Minibinder design against an HTH arsR-type domain-containing protein

The target is an HTH arsR-type domain-containing protein from Candidatus Bipolaricaulota.

Target sequence: MTVEMDRASGYTSVVERGVMELAKACSALGNAERVRIISYLLARRGSHCGQIAGALGMSSSAFSYHLRLLEEAGLVKRNRNGRLHCLSLTPALEDLLSVGVRRTLAKEGTRWTRKSNAR

Starting binder sequence: SKLVFLVLLDLIKRQAERLAREVAGNPKLVSILESIIRVAEEDLEEMSDDNDEEENERIIAKLMSSLETAAEIEKEQEAASQ

This is the structural model for those sequences.
């Protein structure tokens, strides 16, 4: 389970580590609200926290909880610029999901970015 | 729901392919990986459009636990000179 190099086979450690990383990604993306956040960011890059939470109809506490999980998984990065916290996707998402699935999520995300832009 | 299923299936298949390439020179490790991925895919197949979100979250937690458990069991069996 740990990757200390006292084992006889490095290949076994690679498989265990890789499977553990897969489990972490599944936990992070295996929630409808977190998928909605990712979808929003795929449709509109560089949005700030309040805009996203409002567009998705999430309370501040629910949004903060899901954002923390996405940050801990390395999928979303927060960039502070003055008082605003802008969110961006990390390259890790492109390593995890195919272009086809990312495109599908981006299309779904336009449902919420359109509402946000309308006001 | 559908988007979560789509995402998880894509995750499993892509990462399985990446890991298989990393261990392609060792057929035993490829077989171990394929067994682990099969269990994960079976767990994922329990998701349904008819399930509520709490039921799907339980399935995802089971999937995560199955991945961790299967990897640990396969590691222990390999260490025992299988």
């Amino acid at each position: 389970m740990t990757v200390e190099m006292d084992r006889a086979s490095g290949y076994t450690s690679v498989v265990e580590r890789g499977v553990m990383e897969l489990a972490k990604a599944c936990s992070a993306l295996g929630n409808a609200e977190r998928v909605r956040i990712i979808s929003y960011l795929l449709a509109r890059r560089g949005s700030h926290c309040g805009q996203i939470a409002g567009a998705l109809g999430m309370s501040s506490s629910a949004f903060s909880y899901h954002l923390r999980l996405l940050e801990e998984a390395g999928l979303v990065k927060r960039n502070r610029n003055g008082r605003l916290h802008c969110l961006s996707l990390t390259p890790a998402l492109e390593d995890l999901l195919s272009v086809g699935v990312r495109r599908t999520l981006a299309k779904e995300g336009t449902r919420w970015t359109r509402k946000s832009n309308a006001r | 729901s559908k988007l979560v299923f789509l995402v998880l299936l894509d995750l499993i298949k892509r990462q399985a392919e990446r890991l298989a390439r990393e261990v392609a020179g060792n057929p035993k490790l490829v077989s171990i990986l394929e067994s682990i991925i099969r269990v994960a895919e079976e767990d994922l197949e329990e998701m349904s459009d008819d399930n509520d979100e709490e039921e799907n979250e339980r399935i995802i937690a089971k999937l995560m636990s199955s991945l961790e458990t299967a990897a640990e069991i396969e590691k222990e069996q390999e260490a025992a000179s299988q």

All structures and binding effects described here are computed predictions, not measurements.

Trial 1, Leu67Ile in the binder's third helix, is predicted to diminish binding. Leucine rests against target Val19, Leu22 and Ala23, whereas isoleucine keeps only Val19, and binder Ile36, Met64 and Glu68 also lose contacts. Branching close to the backbone probably fits this nonpolar patch less well.

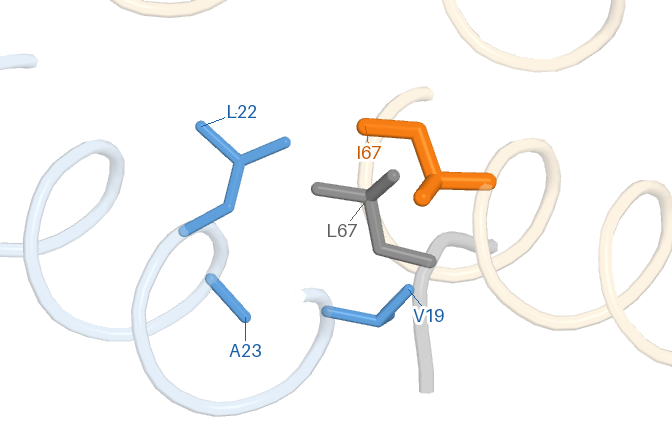
Leu67Ile, with the old side chain in gray, the new one in orange, and target Val19, Leu22 and Ala23 in blue. Each close-up shows one of several predicted models, with close polar atoms joined by dashes; some don't hold up in repeat predictions, and the text doesn't count them.

Trial 2, Arg14Ser in the first helix, leaves predicted binding about the same and is not kept. Arginine lies against target Leu97 and Ser98, while serine only grazes Leu96, so the long side chain appears dispensable.

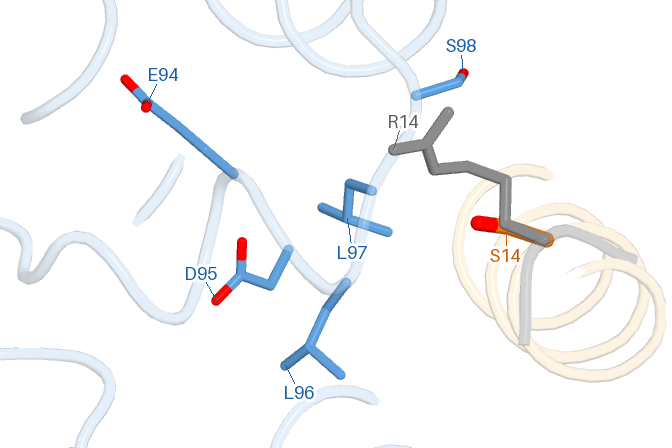
Arg14Ser beside target Glu94, Asp95, Leu96, Leu97 and Ser98.

Trial 3, Gln15Tyr in the first helix, is expected to reduce affinity. Tyrosine keeps the contact with target Leu22 and adds Gly18 and Val19, but gives up glutamine's hydrogen bond to the backbone of target Asp95. The extra packing apparently does not make up for the lost bond or the added bulk.

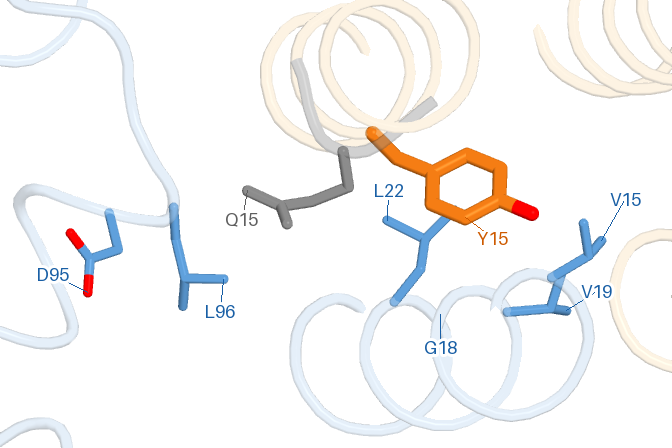
Gln15Tyr among target Val15, Gly18, Val19, Leu22, Asp95 and Leu96.

Trial 4, Leu6Phe in the first helix, is level with the starting design by the score and is set aside. Both side chains meet target Val101 and Thr104, suggesting that either hydrophobic shape serves there.

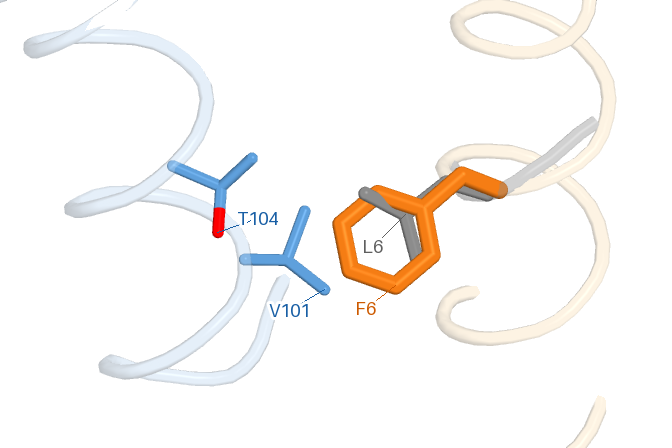
Leu6Phe with target Val101 and Thr104.

Trial 5, Ala71Leu in the third helix, is inferior by the score. Alanine sits against target Glu16 and Val19, but leucine retains only Glu16, and binder Ile36, Met64 and Leu67 lose contacts too. The larger group may hold the helix away from the target.

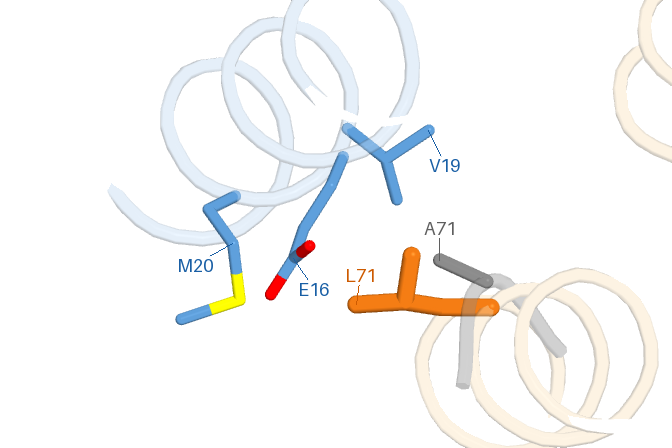
Ala71Leu near target Glu16, Val19 and Met20.

Trial 6, Leu19Phe in the first helix, is predicted to diminish binding. The ring keeps leucine's contact with target Gly18 and adds Val19, but binder Gln15 loses its hydrogen bond to target Asp95, and binder Glu68 leaves target Met20. Making room for the ring seems to cost more than it returns.

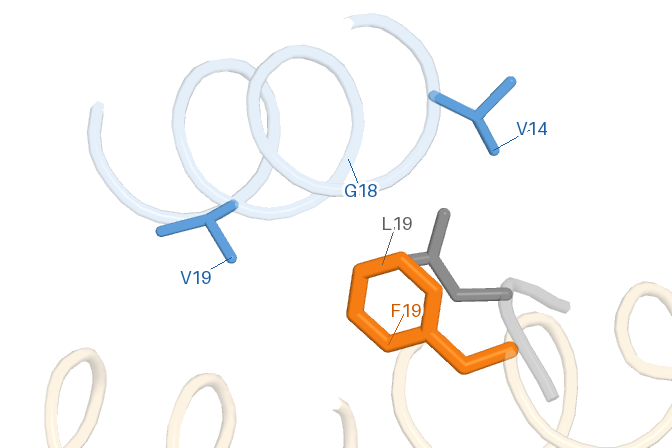
Leu19Phe beside target Val14, Gly18 and Val19.

Trial 7, Ala71Met, is expected to reduce affinity, so the starting sequence remains the best design so far. Methionine preserves the contacts with target Glu16 and Val19, and polar interactions form elsewhere, but binder Leu67 and Glu68 part from target Leu22 and Met20, respectively. Together with the leucine result, this suggests limited room at position 71.

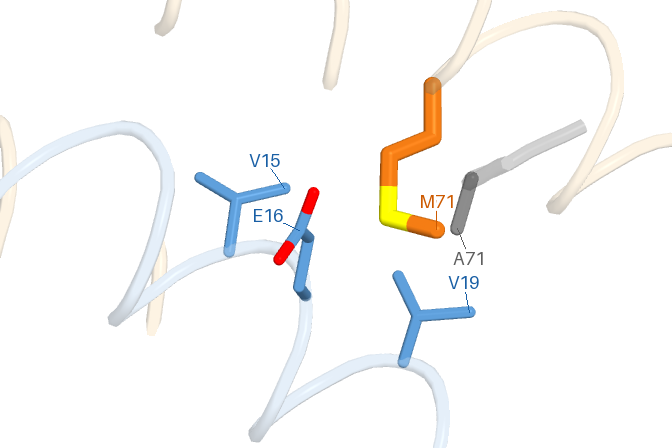
Ala71Met with target Val15, Glu16 and Val19.

Trial 8, Arg18Lys in the first helix, is predicted to boost binding and is carried forward. Both residues are positively charged and only brush target Asp95, so their own contacts do not explain the gain. Nearby, binder Gln15 moves its hydrogen bond from the backbone of target Asp95 to that of Gly18, and binder Leu19 picks up target Val14. This rearrangement may be the benefit, although contacts with target Tyr11 and Thr12 are lost.

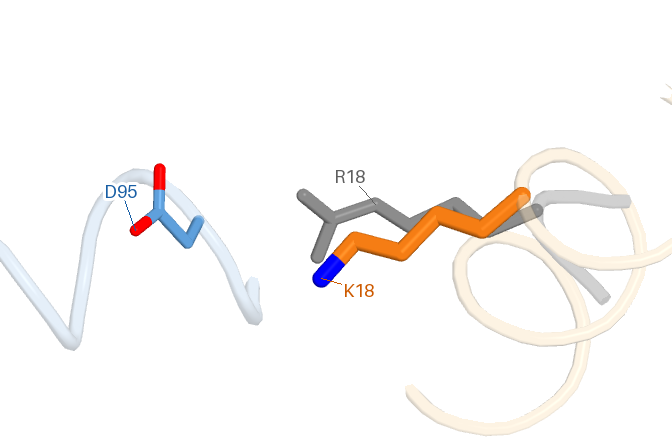
Arg18Lys near target Asp95.

Trial 9, Val23Thr in the first helix, is inferior by the score to the best design so far, which now carries Lys18. Valine touches target Val14, while threonine finds no lasting partner. The binder also shifts on the target, and its Leu6 leaves target Val101 and Thr104. Exchanging a methyl group for a hydroxyl plausibly weakens a hydrophobic contact that helps position the helix.

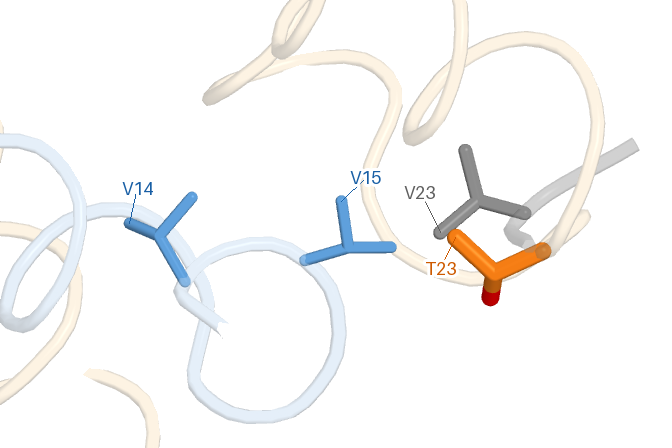
Val23Thr with target Val14 and Val15.

Trial 10, Glu74Gln in the third helix, is expected to reduce affinity. In the best design so far, glutamate nestles against target Ser13, Val14 and Val15, forming hydrogen bonds with the serine and the backbone of both valines. Glutamine holds none of these steadily. A target helix begins here, and its exposed backbone NH groups probably favor a negative carboxylate over a neutral amide.

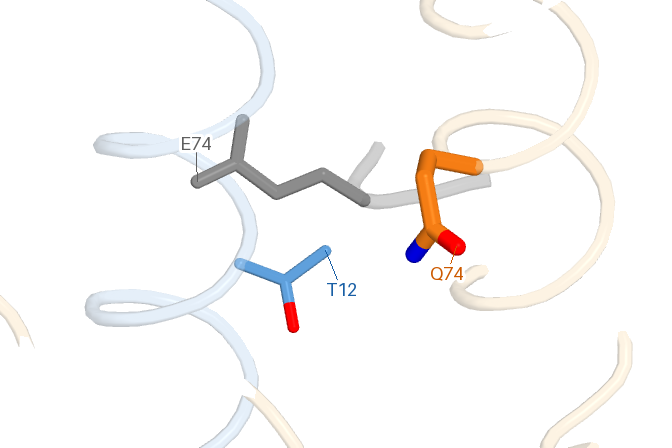
Glu74Gln near target Thr12, with the old binder overlaid on the new pose.

Trial 11, Glu74Pro, is predicted to diminish binding greatly. Proline trades the whole glutamate network for a contact with target Tyr11, and binder Ala71 leaves target Glu16. Contacts gained elsewhere do not compensate. The proline side chain cannot accept hydrogen bonds, and it may also distort the binder's helix.

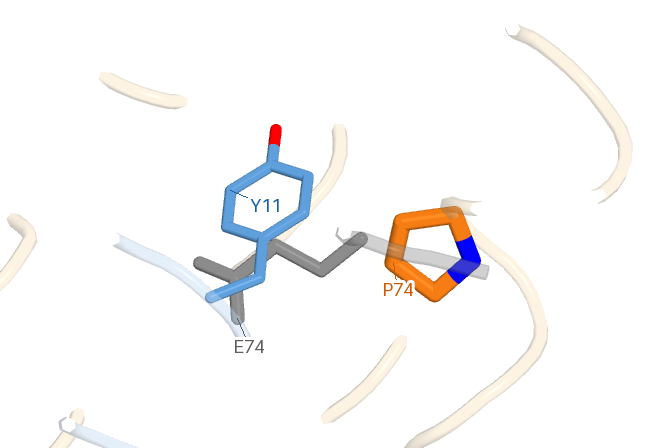
Glu74Pro beside target Tyr11, with the old binder overlaid on the new pose.

Trial 12, Leu8Gln in the first helix, is expected to enhance affinity and joins Arg18Lys in the best design so far. Leucine lies against target Cys26 and Gly30, whereas glutamine makes a hydrogen bond to the Cys26 backbone. Binder Met64 also gains target Ala23, while binder Leu3 and Val7 lose target Val35. Glycine leaves the nearby main chain accessible, which may explain why a polar amide suits this spot.

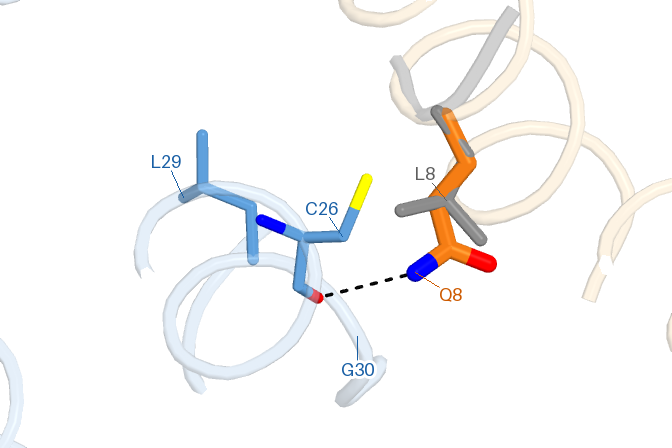
Leu8Gln with target Cys26, Leu29 and Gly30.

Trial 13, Ser1Met at the binder's N-terminus, makes no clear difference to predicted binding and is not kept. Serine skims target Ala32 and methionine skims target Glu108, with neither forming a substantial contact.

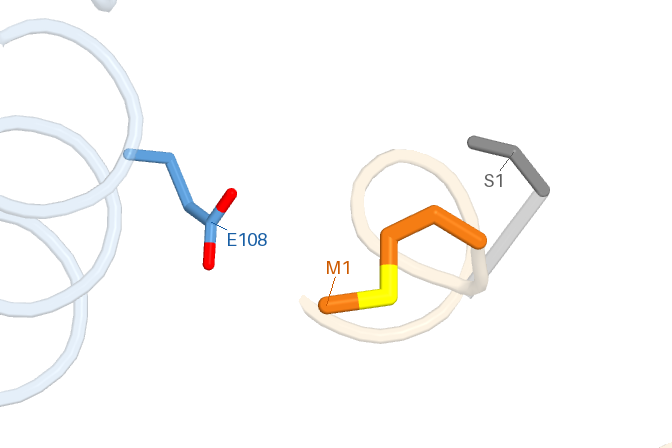
Ser1Met near target Glu108, with the old binder overlaid on the new pose.

Trial 14, Glu74Pro on the design that now includes Gln8, is inferior by the score. Glutamate here forms hydrogen bonds with the backbone of target Val14, Val15 and Glu16, while proline has no persistent contact. The result again points to the value of capping this target helix.

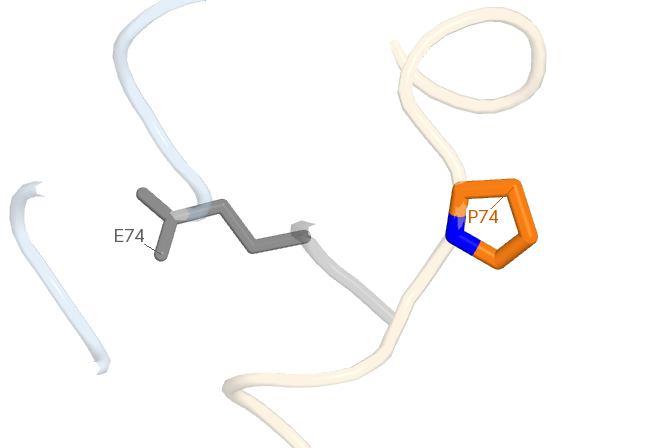
Glu74Pro, with the old binder overlaid on the new pose and no target residue close enough to draw.

Trial 15, Ala71Ser, leaves expected affinity essentially unchanged, and alanine stays. Alanine now sits against target Val15 and Glu16, which serine touches only lightly. Set beside the leucine and methionine results on the starting design, this suggests that small size matters more here than hydrophobicity.

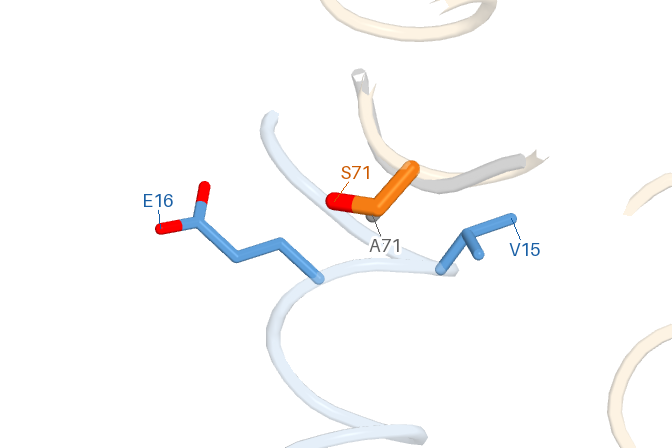
Ala71Ser beside target Val15 and Glu16.

Trial 16, Ala70Lys in the third helix, is predicted to diminish binding sharply. Alanine just reaches target Val15, and lysine makes no stable contact. Binder Glu74, one helical turn away, loses its packing against target Val14 and its hydrogen bonds to the backbone of Val14 and Glu16. The long, positive side chain may crowd the site or draw the glutamate away.

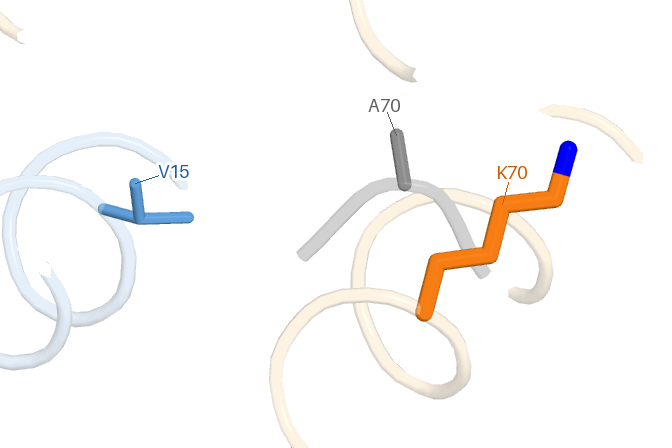
Ala70Lys near target Val15.

Trial 17, Gln82Arg at the binder's C-terminus, is about equal by the score and is not kept. Neither residue engages the target consistently, which fits the lack of effect.

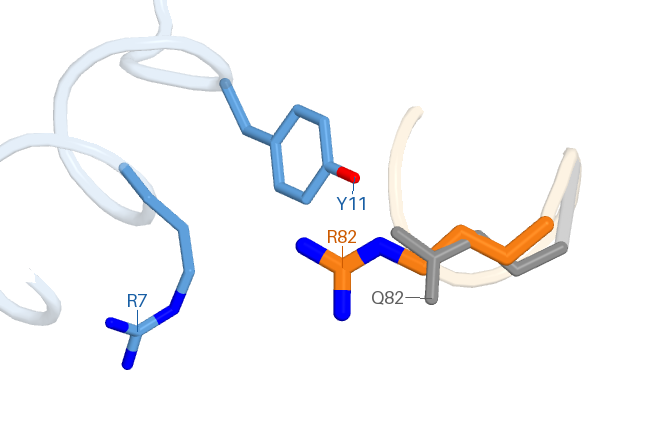
Gln82Arg with target Arg7 and Tyr11.

The best design overall is Leu8Gln/Arg18Lys. It is far superior to the starting design by the score, and its interface is predicted with confidence.

Final binder sequence: SKLVFLVQLDLIKRQAEKLAREVAGNPKLVSILESIIRVAEEDLEEMSDDNDEEENERIIAKLMSSLETAAEIEKEQEAASQ

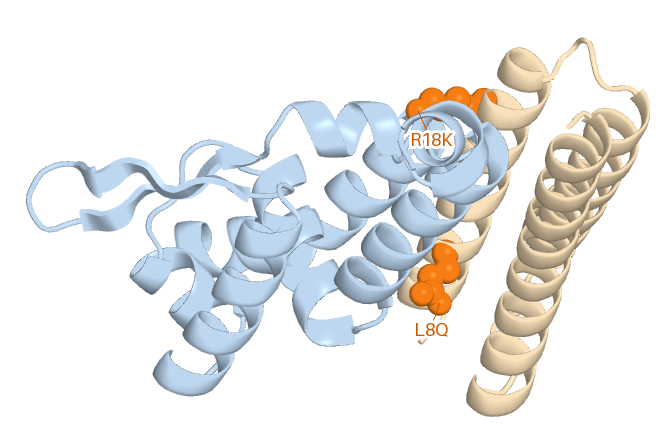
The final complex, with the target in pale blue, the binder in pale orange, and the Leu8Gln/Arg18Lys side chains as orange spheres.

The predictions favor a binder whose first helix lays nonpolar side chains along the target. Binder Leu3, Val4, Leu6, Val7, Leu11 and Ile12 cover a surface that includes target Leu22, Leu29, Val35, Leu97, Val101 and Leu105, while binder Asp10 forms hydrogen bonds with target Ser98. Of these binder positions only 6 is tested, and it also accepts phenylalanine. On the same helix, the favored choices are glutamines at 8 and 15 to bond with the target backbone, lysine over arginine at 18, leucine at 19 and valine at 23.

On the binder's third helix, the predictions favor glutamate at 74 to cap the target helix beginning at Val14, supported by alanine at 70, a small residue at 71 and leucine at 67. They disfavor glutamine or proline at 74, lysine at 70, bulk at 71, isoleucine at 67, threonine at 23 and the aromatic rings tried at 15 and 19. The edits tried at position 14 and at the ends of the binder make little predicted difference.